Reshaping a minibinder against signal peptidase I

The target is signal peptidase I from a Chloroflexota bacterium, possibly a single domain of it: MLRRLRALLPFDRFIVEGESMTPSVSPGERVFVNRAAYWFGPPKAGDLVVLRDPRKPERLLIKRIDEAHGNSFEVAGDNVDASTDSRTFGPVPADLILGKVWFRY

The starting design is a 79-residue minibinder: MELRLILLVLRYLYIELRIALLAARPSPANRREIRRLRRINARVGVRIMRLYFAIFGDEGYGYAFDSEEAEEARRRRAR

Structure prediction before any mutation:
Amino acid sequence: MLRRLRALLPFDRFIVEGESMTPSVSPGERVFVNRAAYWFGPPKAGDLVVLRDPRKPERLLIKRIDEAHGNSFEVAGDNVDASTDSRTFGPVPADLILGKVWFRY
Amino acid sequence: MELRLILLVLRYLYIELRIALLAARPSPANRREIRRLRRINARVGVRIMRLYFAIFGDEGYGYAFDSEEAEEARRRRAR
Repeated sequence: MLRRLRALLPFDRFIVEGESMTPSVSPGERVFVNRAAYWFGPPKAGDLVVLRDPRKPERLLIKRIDEAHGNSFEVAGDNVDASTDSRTFGPVPADLILGKVWFRY
Repeated sequence: MELRLILLVLRYLYIELRIALLAARPSPANRREIRRLRRINARVGVRIMRLYFAIFGDEGYGYAFDSEEAEEARRRRAR
């Protein structure tokens, strides 16, 4: 009954799998994501984001932005030893970044 | 509750637009106003989240993975 309202809102919820963002986000935690976060300005270093994997776009990743270079962004997991990120697949374009993690719960 | 959520989202977007316009003209005064507006929008975001959960409950989520191994393990459990 409220599916049309939810579809109009720029928010998504995800369950996090894996260890790449520990201790900031633990496996099994849920995140509330704002897809409108970057409508009026670019992603910034320090932001925690959900993005499409550049090598497998159907897969969603959660990473932190390390550096922004125009429309390209270096992303990394907070747990360096457990993260596959831009050290492997290089910087990602803004259109792969789905939204900013606002909250974990 | 639904109208209130819509109005909060519109307020969030309006404040973000104001922040963007101030950021286009940097000054000490504008940086101070941006910090003030960001504090307000942080509170608006919490209210949005709380109302969103009150209206929609705890359903309609996806998965975010950090490696191929984590995705593979999730797929096996979901089998």

The binder's first two helices lie across a largely hydrophobic target surface that includes Leu5, Phe11, Phe32, Phe40 and Phe103. A short binder strand pairs with the target strand running from Arg13 to Glu17, and a third helix sits near target Arg59. Every structure and outcome here is a computational prediction rather than an experimental measurement. Each variant is compared with the current lead, initially the starting design.

Problem: Binder Met49, in the second helix, rests against target Phe32 and Phe103. What happens with phenylalanine in its place?

Solution: The modelled interface improves, and this variant becomes the current lead. Phe49 keeps both neighbours and reaches target Tyr105. A broad, rigid ring probably fills this aromatic patch better than a flexible chain.

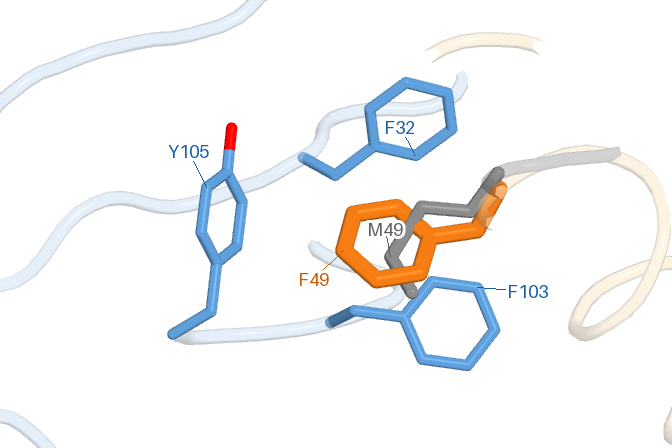
Phenylalanine in place of Met49 beside target Phe32, Phe103 and Tyr105, with the old side chain gray, the new one orange and target residues blue. Dashes in these pictures mark polar contacts in a single prediction; a bond that most other predictions lack is treated as absent in the text.

Problem: Binder Asp66, just past the strand, hydrogen-bonds to the backbone of target Glu19 and Ser20. How does alanine fare in its place?

Solution: The modelled interface holds steady, so the lead stays. The side-chain bonds disappear, but Ala66's backbone bonds to target Glu17, Ser20 and Lys63, which may be enough.

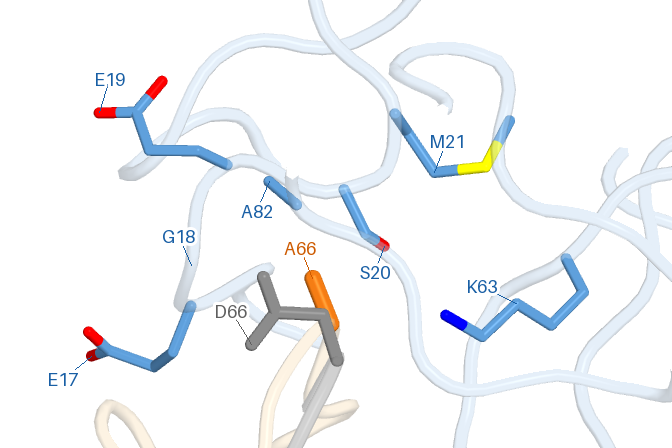
Alanine in place of Asp66, near target Glu17 through Met21 and Lys63.

Problem: Binder Ile6 touches target Leu5, while binder Gly62 pairs with the backbone of target Arg13 and Ile15. What about valine in place of Ile6 and alanine in place of Gly62?

Solution: Little changes, and neither swap is kept. Val6 only grazes target Leu5, while Ala62 preserves the pairing and meets target Phe14. A small loss and gain may cancel.

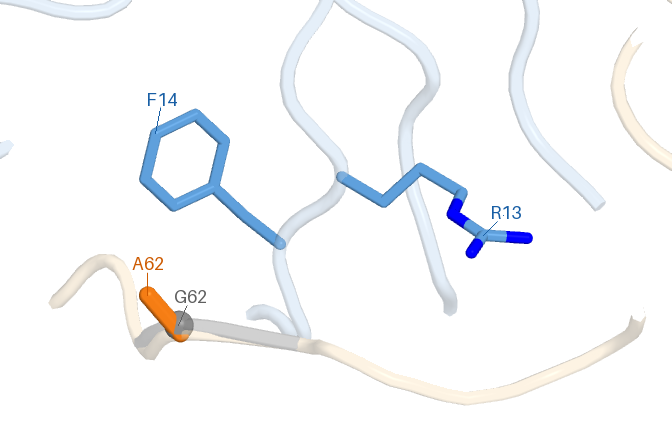
Alanine in place of Gly62, with target Arg13 and Phe14.

Problem: Binder Glu2 opens the first helix, lying against target Leu2 and Leu5. What does leucine do in its place?

Solution: The modelled interface deteriorates, and the swap is dropped. The new leucine touches target Leu5 alone, and binder Ile6 and Phe56 lose that residue. Although hydrophobic, it seems to disturb the surrounding fit.

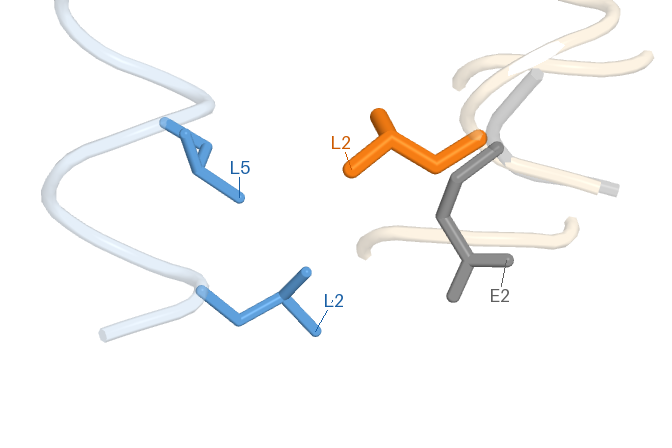
Leucine in place of Glu2, with target Leu2 and Leu5.

Problem: Binder Ala20 meets target Phe40, and binder Asp66 lies along target Gly18 and Ser20. What if methionine takes the place of each?

Solution: The result is about even, leaving the lead unchanged. Met20 still meets target Phe40, and Met66 reaches target Val16, Met21, Val25 and Ile62. The contacts don't explain why this extra hydrophobic packing earns nothing.

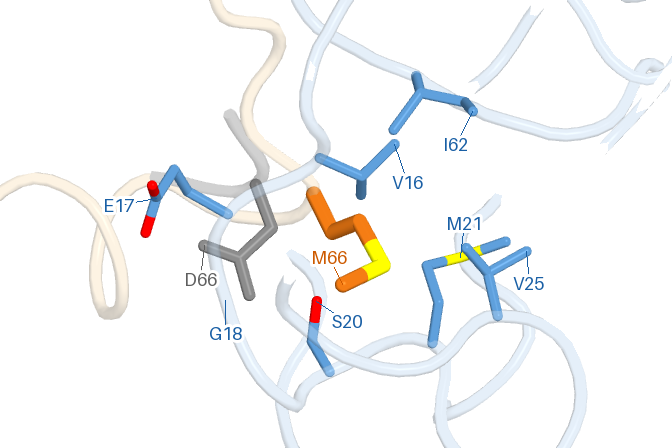
Methionine in place of Asp66, among target Val16, Met21, Val25 and Ile62.

Problem: Binder Pro28, in the second helix, makes no lasting target contact. What follows from glutamate in its place?

Solution: The modelled interface is essentially unchanged, and proline stays. Glu28 is likewise out of contact, which probably explains the indifference.

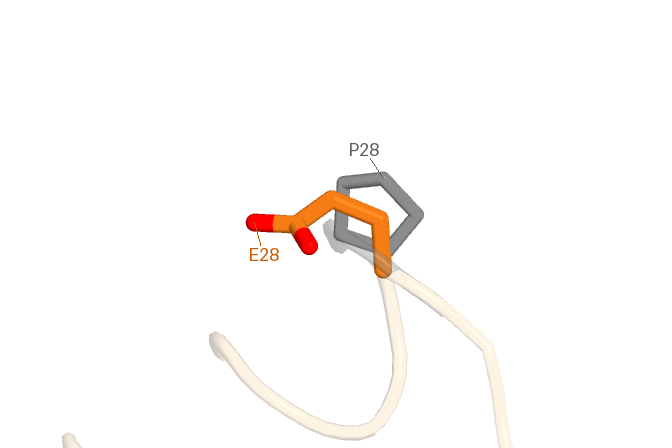
Glutamate in place of Pro28, with no target residue close enough to draw.

Problem: On the first helix, binder Leu13 touches target Trp39 and binder Glu16 touches target Phe40. How do alanine in place of Leu13 and aspartate in place of Glu16 fare?

Solution: This pair is discarded because the modelled interface deteriorates. Ala13 loses target Trp39 and just brushes Phe40, which Asp16 still contacts. Shorter side chains plausibly cover these rings less well, though the swaps' effects can't be separated.

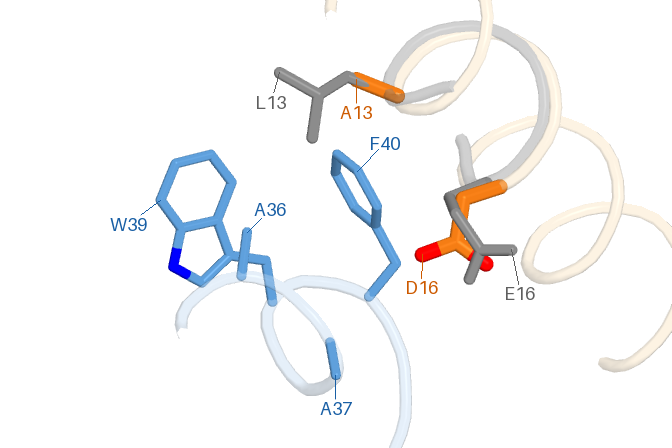
Alanine in place of Leu13 and aspartate in place of Glu16, near target Trp39 and Phe40.

Problem: Binder Asp66 bonds to the target loop at Glu19 and Ser20, and binder Glu68 forms a salt bridge with target Arg59. What about serine in place of Asp66 and aspartate in place of Glu68?

Solution: No clear difference emerges, so the lead stands. Ser66 maintains the loop bonds. Asp68 bridges to target Arg55 and Arg59 but approaches target Asp53, where repulsion may offset the attraction.

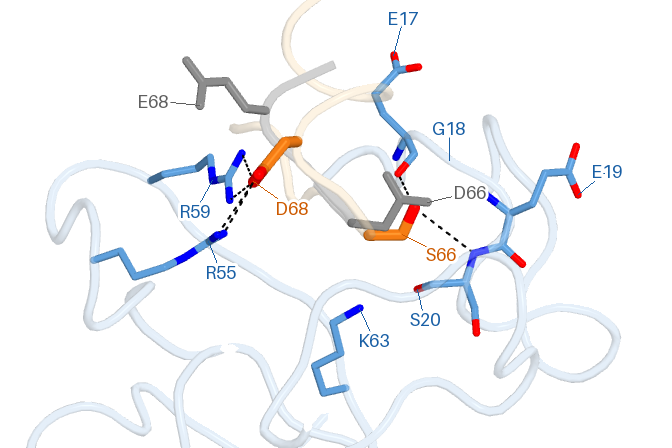
Serine in place of Asp66 and aspartate in place of Glu68, with target Glu19, Ser20, Arg55 and Arg59.

Problem: Binder Leu5 touches target Leu9, and binder Glu71 forms a salt bridge with target Arg59. What comes of tryptophan in place of Leu5 and glutamine in place of Glu71?

Solution: The modelled interface deteriorates sharply, and both are dropped. Gln71 trades the salt bridge for a hydrogen bond. Trp5 adds target Phe11, but binder Glu2 and Ile6 lose target Leu5, and binder Tyr52 loses target Arg6. The bulky ring may displace the target's first helix, although neither swap is tested alone.

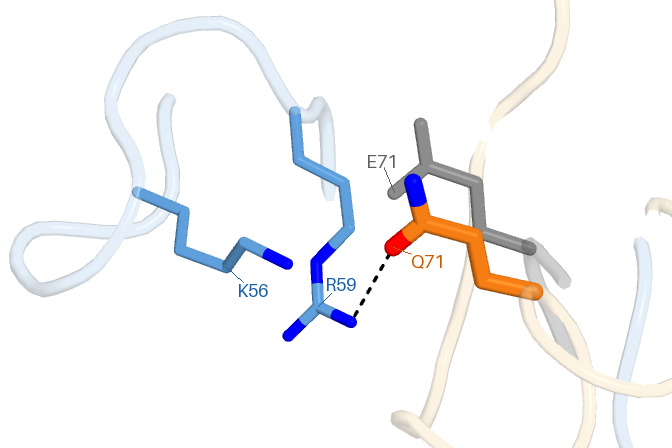
Glutamine in place of Glu71, with target Lys56 and Arg59.

Problem: In the second helix, binder Gly45 skims target Trp102 and Phe103, while binder Phe53 leans on target Tyr105. What happens with glutamine in place of Gly45 and asparagine in place of Phe53?

Solution: Together they improve the modelled interface and join Phe49 in the current lead. Gln45 settles against both target rings. Asn53 keeps target Tyr105 and hydrogen-bonds to target Arg13, as binder Tyr61 now does too. Fuller packing, the polar bonds or both could be responsible.

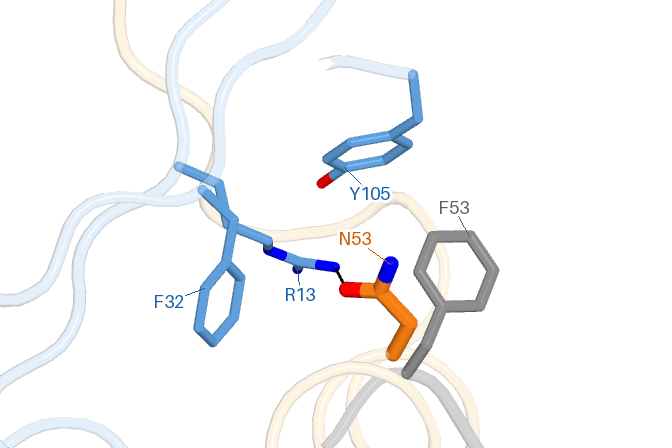
Asparagine in place of Phe53, with target Arg13, Phe32 and Tyr105.

Problem: Binder Glu16 touches target Phe40, and binder Phe56 nestles among target Leu2, Leu5, Arg6 and Leu9. What about glutamine in place of Glu16 and histidine in place of Phe56?

Solution: The modelled interface deteriorates, so neither carries forward. Gln16 retains target Phe40, but His56 keeps only target Arg6. A smaller, polar ring likely suits the leucine cluster poorly, though Gln16 may contribute.

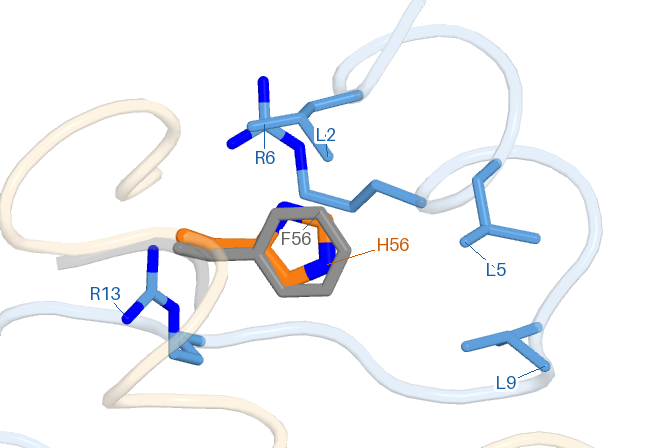
Histidine in place of Phe56, with target Leu2, Leu5, Arg6 and Leu9.

Problem: Binder Ala54 has no stable target contact, and binder Ile55 grazes target Leu2. How do arginine in place of Ala54 and valine in place of Ile55 fare?

Solution: The variant is level with the lead, which stays. Arg54 finds no partner, and Val55 only brushes target Leu2 and Leu5. Both positions appear peripheral.

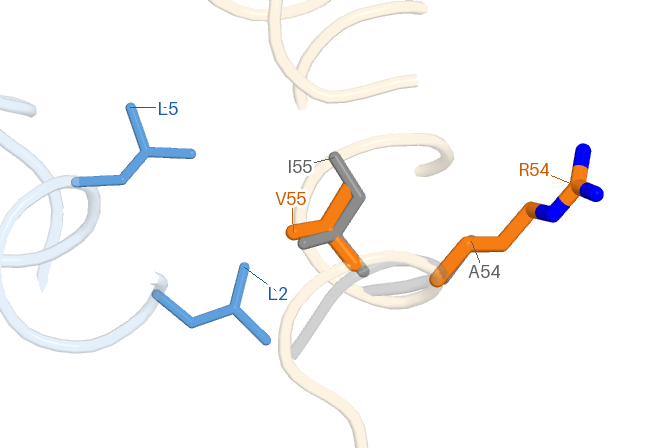
Arginine in place of Ala54 and valine in place of Ile55, near target Leu2 and Leu5.

Problem: In the current lead, binder Asp66 still bonds to the backbone of target Glu19 and Ser20. What does alanine in its place do here?

Solution: Again the modelled interface holds steady, and aspartate remains. Ala66's backbone bonds to target Glu17, Ser20 and Lys63, suggesting that the main chain does the work.

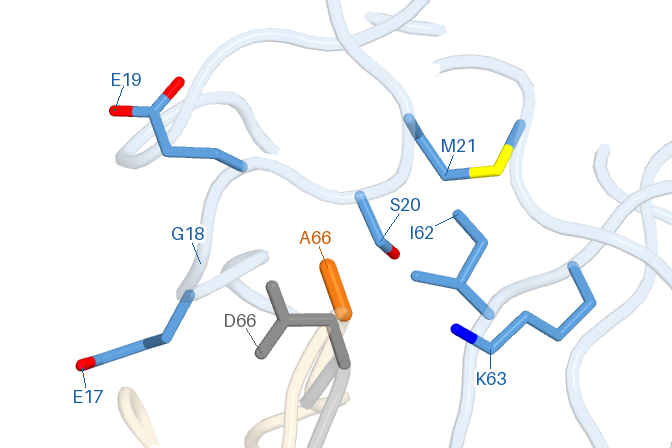
Alanine in place of Asp66, with target Glu17 through Met21, Ile62 and Lys63.

Problem: What about valine alone in place of binder Ile55, which lightly touches target Leu2?

Solution: It makes no appreciable difference and is not kept. Val55 skims target Leu2 and Leu5, probably too lightly to matter.

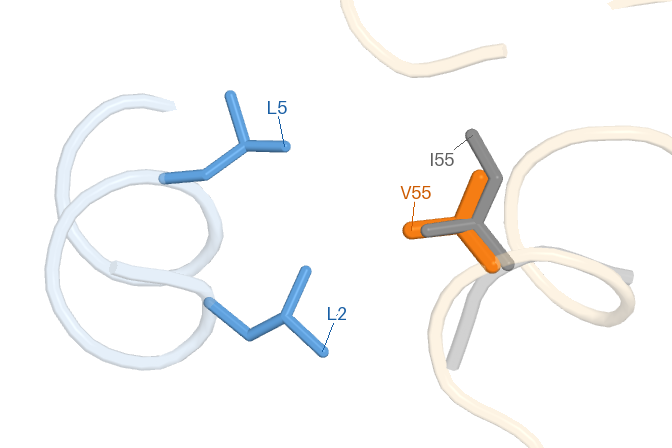
Valine in place of Ile55, beside target Leu2 and Leu5.

Problem: Binder Phe49 sits against target Phe32, Phe103 and Tyr105, while binder Glu71 bridges to target Arg59. What happens with tyrosine in place of Phe49 and tryptophan in place of Glu71?

Solution: The modelled interface is about the same, and the lead stands. Tyr49 keeps the aromatic neighbours. Trp71 lies along target Lys56, Glu58 and Arg59, so either the salt bridge matters little or new packing compensates.

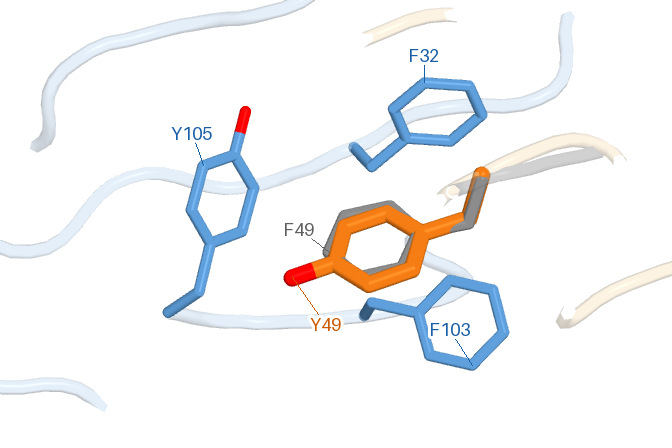
Tyrosine in place of Phe49, with target Phe32, Phe103 and Tyr105.

Problem: Binder Ala70, in the third helix, just reaches target Glu17 and Gly18. How does methionine fare in its place?

Solution: The outcome is a draw, so alanine stays. Met70 rests on target Gly18, but binder Phe65 loses its backbone bond to target Ile62, perhaps cancelling any gain.

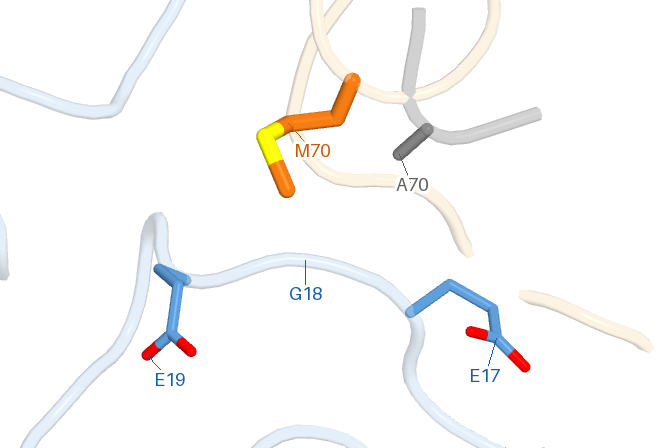
Methionine in place of Ala70, near target Glu17, Gly18 and Glu19.

The best design overall carries Gln45, Phe49 and Asn53. Its interface is confidently predicted and improves greatly on the start: MELRLILLVLRYLYIELRIALLAARPSPANRREIRRLRRINARVQVRIFRLYNAIFGDEGYGYAFDSEEAEEARRRRAR

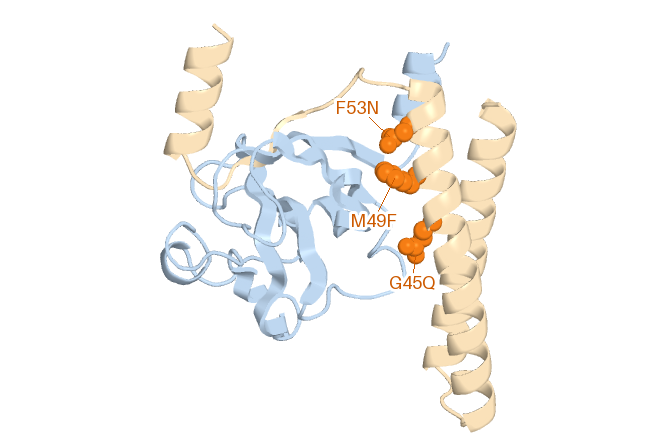
The final complex, with the target pale blue, the binder pale orange and the changed side chains as orange spheres.

The predictions favor a second helix that fits closely against the target's aromatic patch. That means an aromatic ring at binder position 49 against target Phe32, Phe103 and Tyr105, plus Gln45 and Asn53, tested only together, reaching target Trp102 and Arg13 respectively. They also favor keeping binder Phe56 among the target's leucines, and binder Leu13 and Glu16 against target Trp39 and Phe40.

The binder strand at positions 62 to 65 supplies backbone pairing, while position 66 accepts varied side chains and extra bulk near the third helix brings no clear predicted gain. Avoid leucine at binder position 2. On the less certain evidence of paired swaps, also avoid a bulky ring at 5, shorter side chains at 13 and 16, and a polar ring at 56.